User: The target is a Cupin 2 conserved barrel domain-containing protein from Chloroflexota: MAIRELPVAITHWQGSQHPSLSTIMGIMKNEGLRPYMWSTLPNHRYGIRTHNYDKTLFVIDGTLEIHLPDSNKIVHLRSGDRITIPASVRHMTVVGATGAKCVEASIQRTRRRQ

The starting antibody Fv is: VH: QVQLQESGPGLVKPSETLSLTCTVSGFSVRYYSLHWVRQAPGKGLEWLGVINGGGNALYNTPFTSRLTISVDTSKNQFSLKLSSVTAADTAVYYCARSDKFQMGHWGQGTLVTVSS VL: EIVLTQSPDFQSVTPKEKVTITCRASQSIYLFLHWYQQKPDQSPKLLIKHADELLSGIPSRFSGSGSGTDFTLTINSLEAEDAATYYCQQPFEYPWTFGQGTKLEIK

Structure prediction before any mutation:
């Protein structure tokens, strides 16, 4: 019996307050990443895509859905949540009804355990 | 190949409504943010507003009462209407596309003159 | 609203000189600043995104630097074809804004 597992890694925010942009920028820079911010209007739909690198993304404000058509899963993200999408994973991003502000960065496809 | 092209009347009378269309090819307006930017003769660039494929728009503060941006996904077009124009609205009007980060593709621009 | 102030407004330069244009933001925008080139009678062209990333096809004589509130566009060894007006632009928050522009003329 094949077990369908989520092809992405998700971390939910555990802090006592909503994360600020500067907090998130600091986290990603401490990991050696170069973060890029984007904001978008409500209900925006980005088409299905892949990338040849691992992508990691924080939601600063608002909400996202990440649709994973190959596993027939939808991941729901809100302020403070983080997702890492490995290279070659097909995904479609759908922005929630209040818009979104996000920070994303590229990471190496293969990471050694630390 | 991504292309954007502005069209509309080059002359508009004061107090009337300026109306422009941006027709695009090489991409679907459904999946991008679509911007209007203008430039008065001899002046700098002024961002007017943005719309997405779902019809959600946001306007620069001075224009909130006069500006409407619309999208027609079936025609792969988006449009601008600016009401109650004056000579100060004389400018070259550009449409532009962004994905998340930047306006990377622009139309050629169209001059609109507001004159009696 | 975030105000971007460029300096200088105008500069007349000789080919092969190094040119520096600055952009100052009224608040921190981290690295989220773009540079555009607009040649006479043309639409703006994106040159540099996120302070220092050259777009594909842009000559390597162009470079960008800075973060926070202070940003610089540098043209090493100016070419005659670089005669244009240069604008900085912030996508950090709506409304998006441009600097007032820097016009470069080539002698």
């Amino acid at each position: 019996m094949a077990i369908r597992e989520l092809p992405v890694a998700i971390t939910h925010w555990q802090g006592s307050q909503h994360p600020s942009l500067s907090t998130i920028m600091g986290i990603m820079k401490n990991e050696g990443l170069r973060p890029y911010m984007w904001s978008t209007l409500p209900n925006h739909r980005y088409g299905i895509r892949t990338h040849n690198y691992d992508k990691t993304l924080f939601v600063i404000d608002g909400t996202l859905e990440i649709h994973l058509p190959d596993s027939n899963k939808i991941v729901h993200l809100r302020s403070g949540d983080r997702i890492t999408i490995p290279a070659s994973v097909r995904h479609m991003t759908v922005v929630g009804a209040t818009g979104a502000k996000c920070v994303e960065a590229s990471i190496q496809r293969t990471r050694r355990r630390q | 190949q991504v292309q954007l092209q502005e069209s509309g009347p080059g002359l508009v009378k004061p107090s009337e409504t300026l109306s422009l269309t941006c027709t695009v090819s090489g991409f679907s307006v459904r999946y991008y943010s679509l911007h209007w930017v203008r430039q008065a003769p001899g002046k700098g660039l002024e961002w007017l507003g943005v719309i997405n494929g779902g019809g959600n728009a946001l306007y620069n503060t001075p224009f909130t009462s006069r500006l409407t941006i619309s999208v027609d996904t079936s025609k792969n077009q988006f449009s601008l209407k600016l009401s109650s124009v004056t000579a100060a609205d004389t400018a070259v009007y550009y449409c532009a596309r962004s994905d998340k980060f930047q306006m990377g593709h622009w139309g050629q621009g169209t001059l609109v003159t507001v004159s009696s | 609203e975030i105000v971007l102030t460029q300096s200088p407004d105008f500069q007349s330069v000789t080919p092969k000189e190094k040119v520096t244009i600055t952009c100052r933001a009224s608040q921190s925008i981290y690295l989220f600043l773009h540079w555009y080139q607009q040649k006479p009678d043309q639409s703006p062209k994106l040159l540099i995104k996120h302070a220092d990333e050259l777009l594909s096809g842009i000559p390597s004589r162009f470079s960008g630097s800075g973060s926070g509130t202070d940003f610089t566009l540098t043209i090493n060894s100016l070419e005659a074809e670089d005669a244009a007006t240069y604008y900085c632009q912030q996508p950090f928050e709506y409304p998006w804004t441009f600097g007032q522009g820097t016009k470069l003329e080539i002698k």

Where do they meet?

Advisor: The modeled site centers on target residues Arg34 to Gly47, a run of strands and loops, along with strand residue Glu104 and helix residues Leu21 and Met25. Numbering is sequential along each chain. All structures here are computed, and the binding effects estimated from them have not been tested experimentally. Each design is compared with the template, the best so far, initially the starting Fv.

User: What does heavy-chain K100I, in CDR-H3, do?

Advisor: It is predicted to impair binding severely. Lys100 lies against target Trp38 and Tyr46 and forms a salt bridge with Glu104, despite the target's positive Lys55 nearby. Isoleucine yields no reliable pose, plausibly because it has neither the reach nor the charge for that bridge.

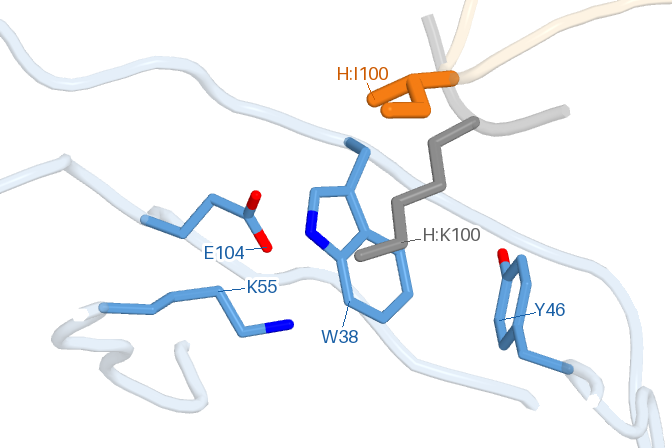
Heavy-chain K100I is laid onto the template's pose, with the old side chain gray, the new one orange, and target Trp38, Tyr46, Lys55 and Glu104 blue. The close-ups each come from a single predicted structure, whose polar contacts are dashed; some don't hold up in repeat predictions, and the text doesn't count them.

User: And heavy-chain N52T, in CDR-H2?

Advisor: Predicted affinity is much lower. Asn52 touches target Leu41 and His44 and hydrogen-bonds to the backbone of Pro42. The design's placement is uncertain, but threonine's shorter, branched side chain may not reach that backbone.

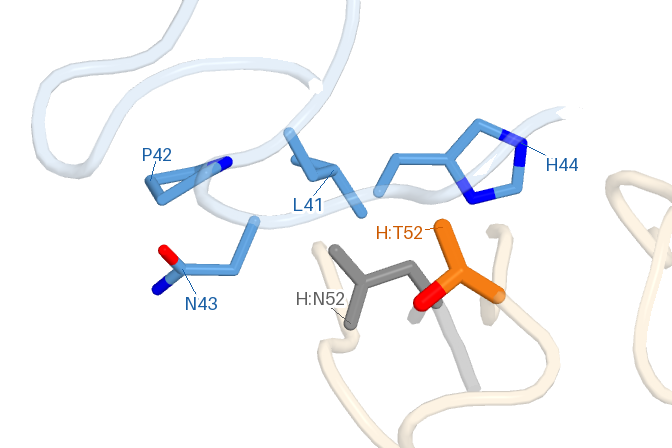
Heavy-chain N52T is shown with target Leu41, Pro42, Asn43 and His44.

User: What about heavy-chain N52Y?

Advisor: It also underperforms badly in silico, with no dependable pose. A bulky ring probably cannot reproduce asparagine's fit against target Pro42. Both replacements can form hydrogen bonds, so geometry seems to matter beyond polarity.

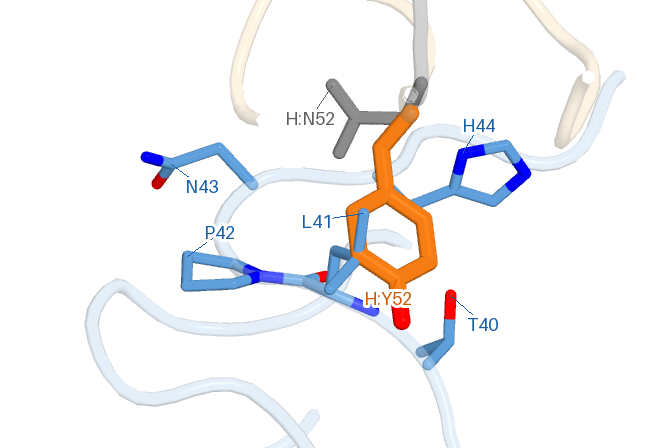
Heavy-chain N52Y is overlaid on the template's pose beside target Thr40 through His44.

User: How does heavy-chain K100Q fare?

Advisor: It is expected to reduce affinity sharply. Glutamine keeps much of lysine's length but cannot form a salt bridge with target Glu104. Its contacts are unresolved, though the outcome fits a need for positive charge.

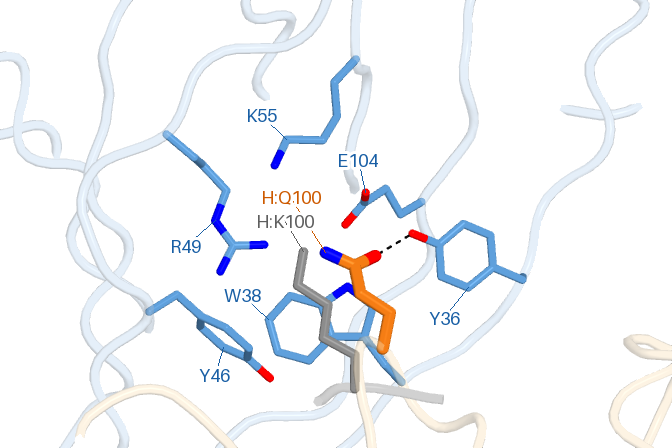
Heavy-chain K100Q appears among target Tyr36, Trp38, Tyr46, Arg49, Lys55 and Glu104.

User: And its neighbor, with heavy-chain D99Y?

Advisor: Predicted affinity is far lower. Asp99 only grazes target Tyr46, and the tyrosine design cannot be placed reliably, so these contacts do not explain the loss. Added bulk or lost charge might disturb CDR-H3.

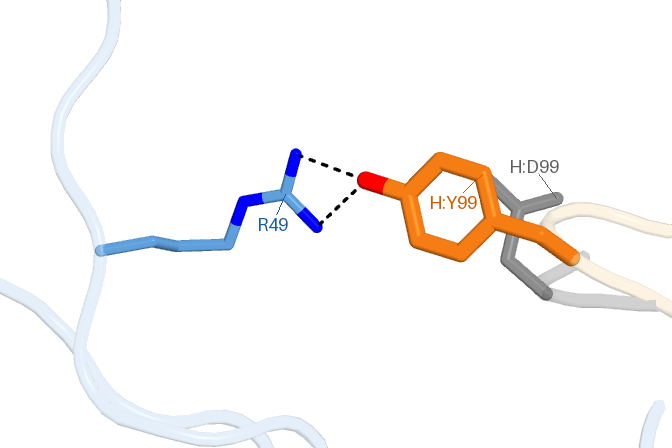
Heavy-chain D99Y is shown with target Arg49.

User: What happens with light-chain H50M, in CDR-L2?

Advisor: The design strongly underperforms in silico. His50 rests against target Tyr36, while its backbone hydrogen-bonds to Arg34. No clear pose emerges with methionine, whose flexible chain may be a poor substitute for a flat ring against tyrosine.

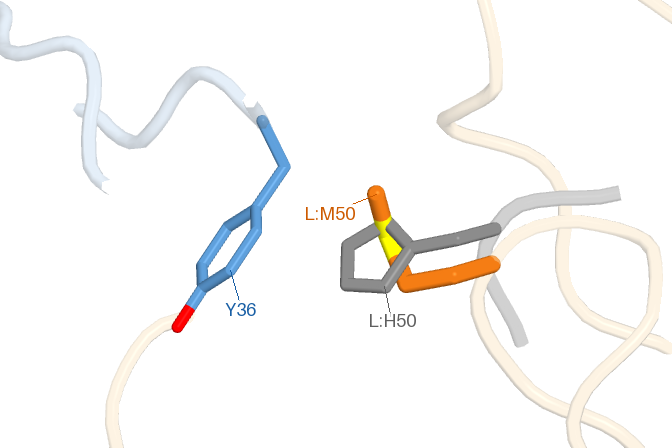
Light-chain H50M is drawn beside target Tyr36.

User: And light-chain Y30E, in CDR-L1?

Advisor: This replacement is predicted to impair binding greatly. Tyr30 covers Leu21 and Met25 on the target helix. Glutamate leaves the pose in doubt, perhaps because burying a charge against these hydrophobic residues is costly.

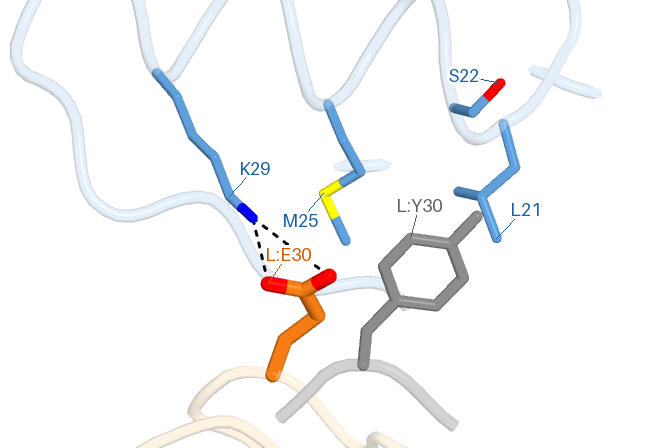
Light-chain Y30E appears with target Leu21, Ser22, Met25 and Lys29.

User: What does light-chain D52Q do?

Advisor: Predicted affinity is much lower. Asp52, in CDR-L2, forms a salt bridge with target Arg34. The glutamine design has no trustworthy pose, and loss of that charge pair is a likely cause.

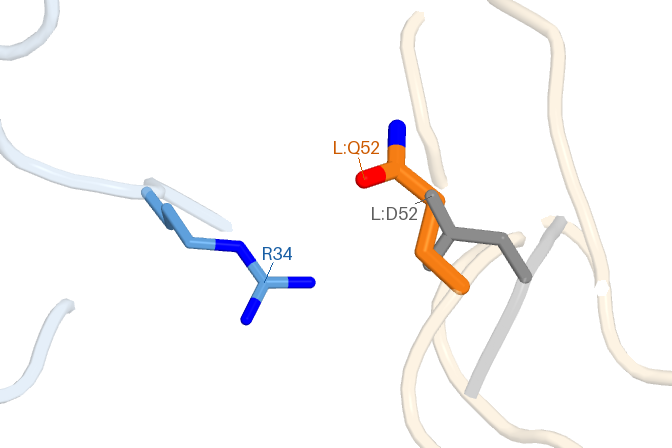
Light-chain D52Q is shown with target Arg34.

User: How about heavy-chain K100P?

Advisor: It underperforms by a wide margin in silico. Proline removes the charge that meets target Glu104 and the long chain lying on Trp38 and Tyr46, and it constrains the backbone. All three neutral replacements leave the complex ill-defined, suggesting that lysine's charge and reach matter.

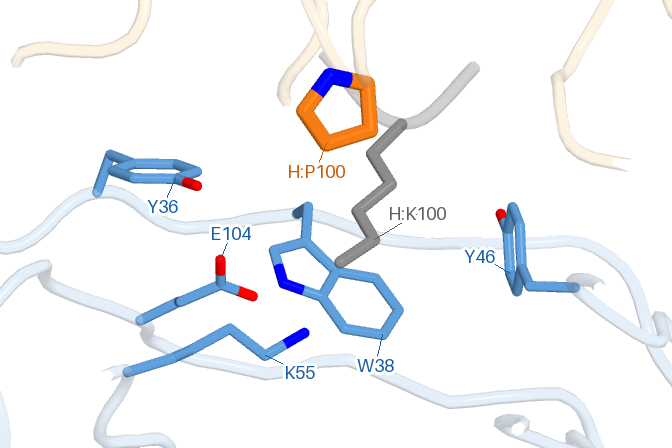
Heavy-chain K100P is drawn with target Tyr36, Trp38, Tyr46, Lys55 and Glu104.

User: And light-chain Y30K?

Advisor: It is expected to reduce affinity greatly. The ring that covers target Leu21 and Met25 is gone, and lysine's contacts cannot be assigned. Since both charges fare poorly, this patch probably prefers a broad, uncharged partner.

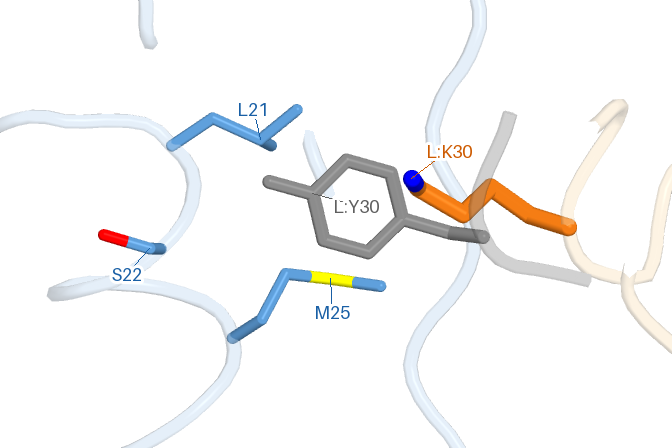
Light-chain Y30K appears beside target Leu21, Ser22 and Met25.

User: What about light-chain D52E?

Advisor: Predicted affinity is far lower. Glutamate keeps the charge, yet loses the salt bridge to target Arg34 and makes no lasting target contact. A new contact between heavy-chain Val50 and target Leu41 does not compensate. Glutamate and glutamine are both one carbon longer than aspartate, so length may be decisive here.

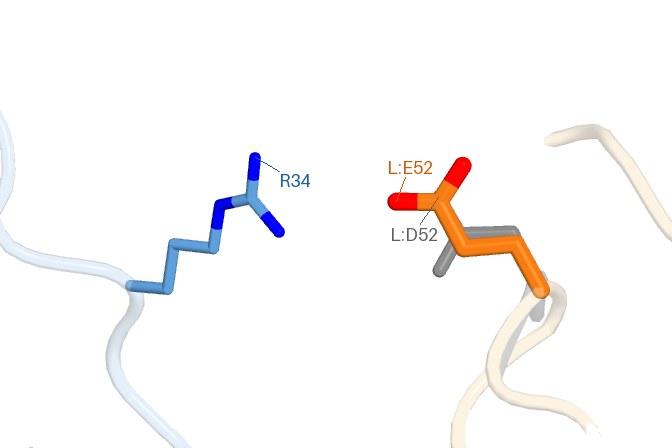
Light-chain D52E is drawn with target Arg34.

User: How does heavy-chain Y31T, in CDR-H1, compare?

Advisor: It is predicted to impair binding severely, so the starting Fv remains the template. Tyr31 lies over target Arg45 and Gly47, and its backbone hydrogen-bonds to His44. Threonine could in principle keep that bond, so the missing ring surface is the likelier cause, although the pose is too uncertain to tell.

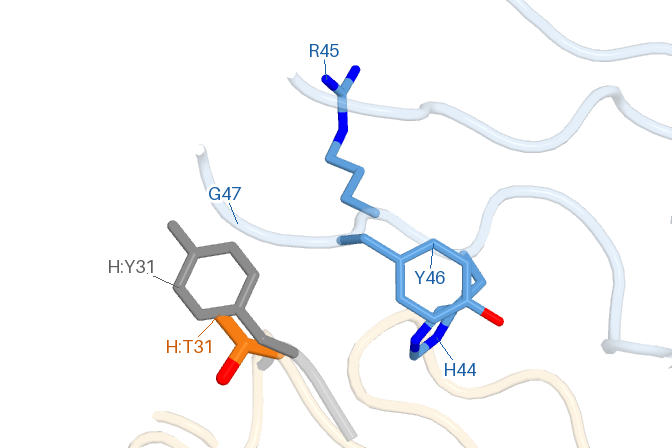
Heavy-chain Y31T is superimposed on the template's pose with target His44, Arg45, Tyr46 and Gly47.

User: And heavy-chain F101A, in CDR-H3?

Advisor: This design outperforms the template in silico and takes its place. Phe101 contacts target Tyr36, Met37, Trp38 and Glu104, whereas alanine touches only Trp38. Lost contacts do not themselves explain a gain, but the ring may crowd these strands or hinder solvation of the target's Glu104.

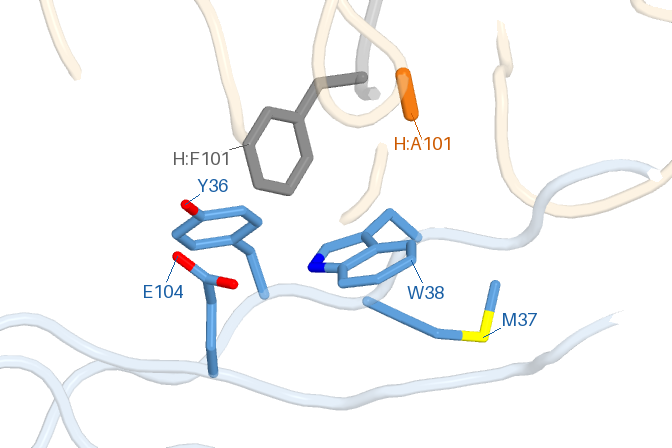
Heavy-chain F101A is shown with target Tyr36, Met37, Trp38 and Glu104.

User: What does heavy-chain G54A do on that template?

Advisor: It is expected to enhance affinity and is carried forward with F101A. Gly54, in CDR-H2, has no persistent target contact, while alanine rests against target Asn43. The methyl group probably adds useful packing and may also steady the loop.

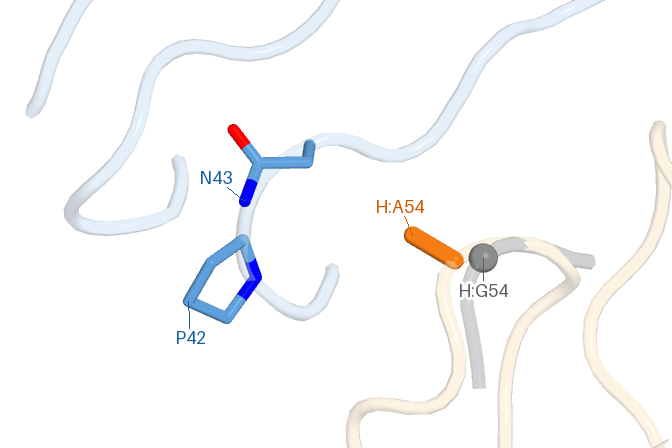
Heavy-chain G54A appears with target Pro42 and Asn43.

User: And light-chain F32N, in CDR-L1?

Advisor: Predicted affinity is higher, and the replacement joins the template. Phe32 touches target Met25, Tyr36 and Met37. Asparagine gives up Met25, keeps the other two and adds a hydrogen bond to the Met37 backbone. Elsewhere, heavy-chain Ala101 loses its contact with target Trp38, and light-chain Glu53 loses its salt bridge to target Arg34. Satisfying a backbone polar group on the strand may outweigh these losses.

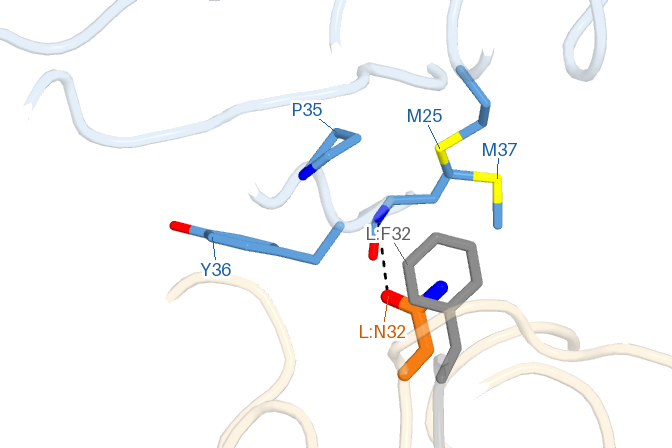
Light-chain F32N is drawn with target Met25, Pro35, Tyr36 and Met37.

User: Which design is best overall?

Advisor: The one combining heavy-chain F101A+G54A with light-chain F32N. Its predicted affinity is far higher than the starting Fv's, and its interface is modeled with confidence.

Its sequence is: VH: QVQLQESGPGLVKPSETLSLTCTVSGFSVRYYSLHWVRQAPGKGLEWLGVINGAGNALYNTPFTSRLTISVDTSKNQFSLKLSSVTAADTAVYYCARSDKAQMGHWGQGTLVTVSS VL: EIVLTQSPDFQSVTPKEKVTITCRASQSIYLNLHWYQQKPDQSPKLLIKHADELLSGIPSRFSGSGSGTDFTLTINSLEAEDAATYYCQQPFEYPWTFGQGTKLEIK

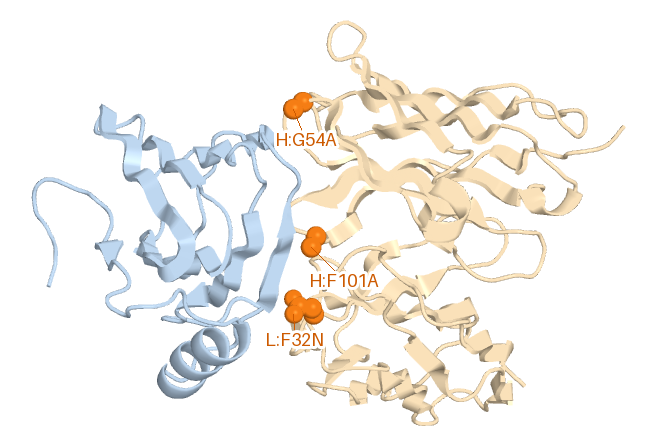
The final complex shows the target in pale blue and the binder in pale orange, with side chains that differ from the start as orange spheres.

User: What does this target want from a binder?

Advisor: The predictions favor well-placed charges: heavy-chain Lys100 for target Glu104, and the short light-chain Asp52 for target Arg34. In the final model, heavy-chain Asp99 also pairs with target Arg49.

They favor rings at light-chain Tyr30, light-chain His50 and heavy-chain Tyr31, which respectively cover the target's Leu21 and Met25, its Tyr36, and its Arg45 and Gly47. Light-chain Phe92 and heavy-chain Leu58 add hydrophobic packing, though neither is varied here.

Asparagines at heavy-chain 52 and light-chain 32 suit the target backbone at Pro42 and Met37. Alanine is preferred to glycine at heavy-chain 54 and to phenylalanine at heavy-chain 101.

The predictions argue against neutralizing the three charged positions, lengthening light-chain Asp52, placing a charge against the helix's hydrophobic patch, or putting large rings at heavy-chain 52, 99 or 101.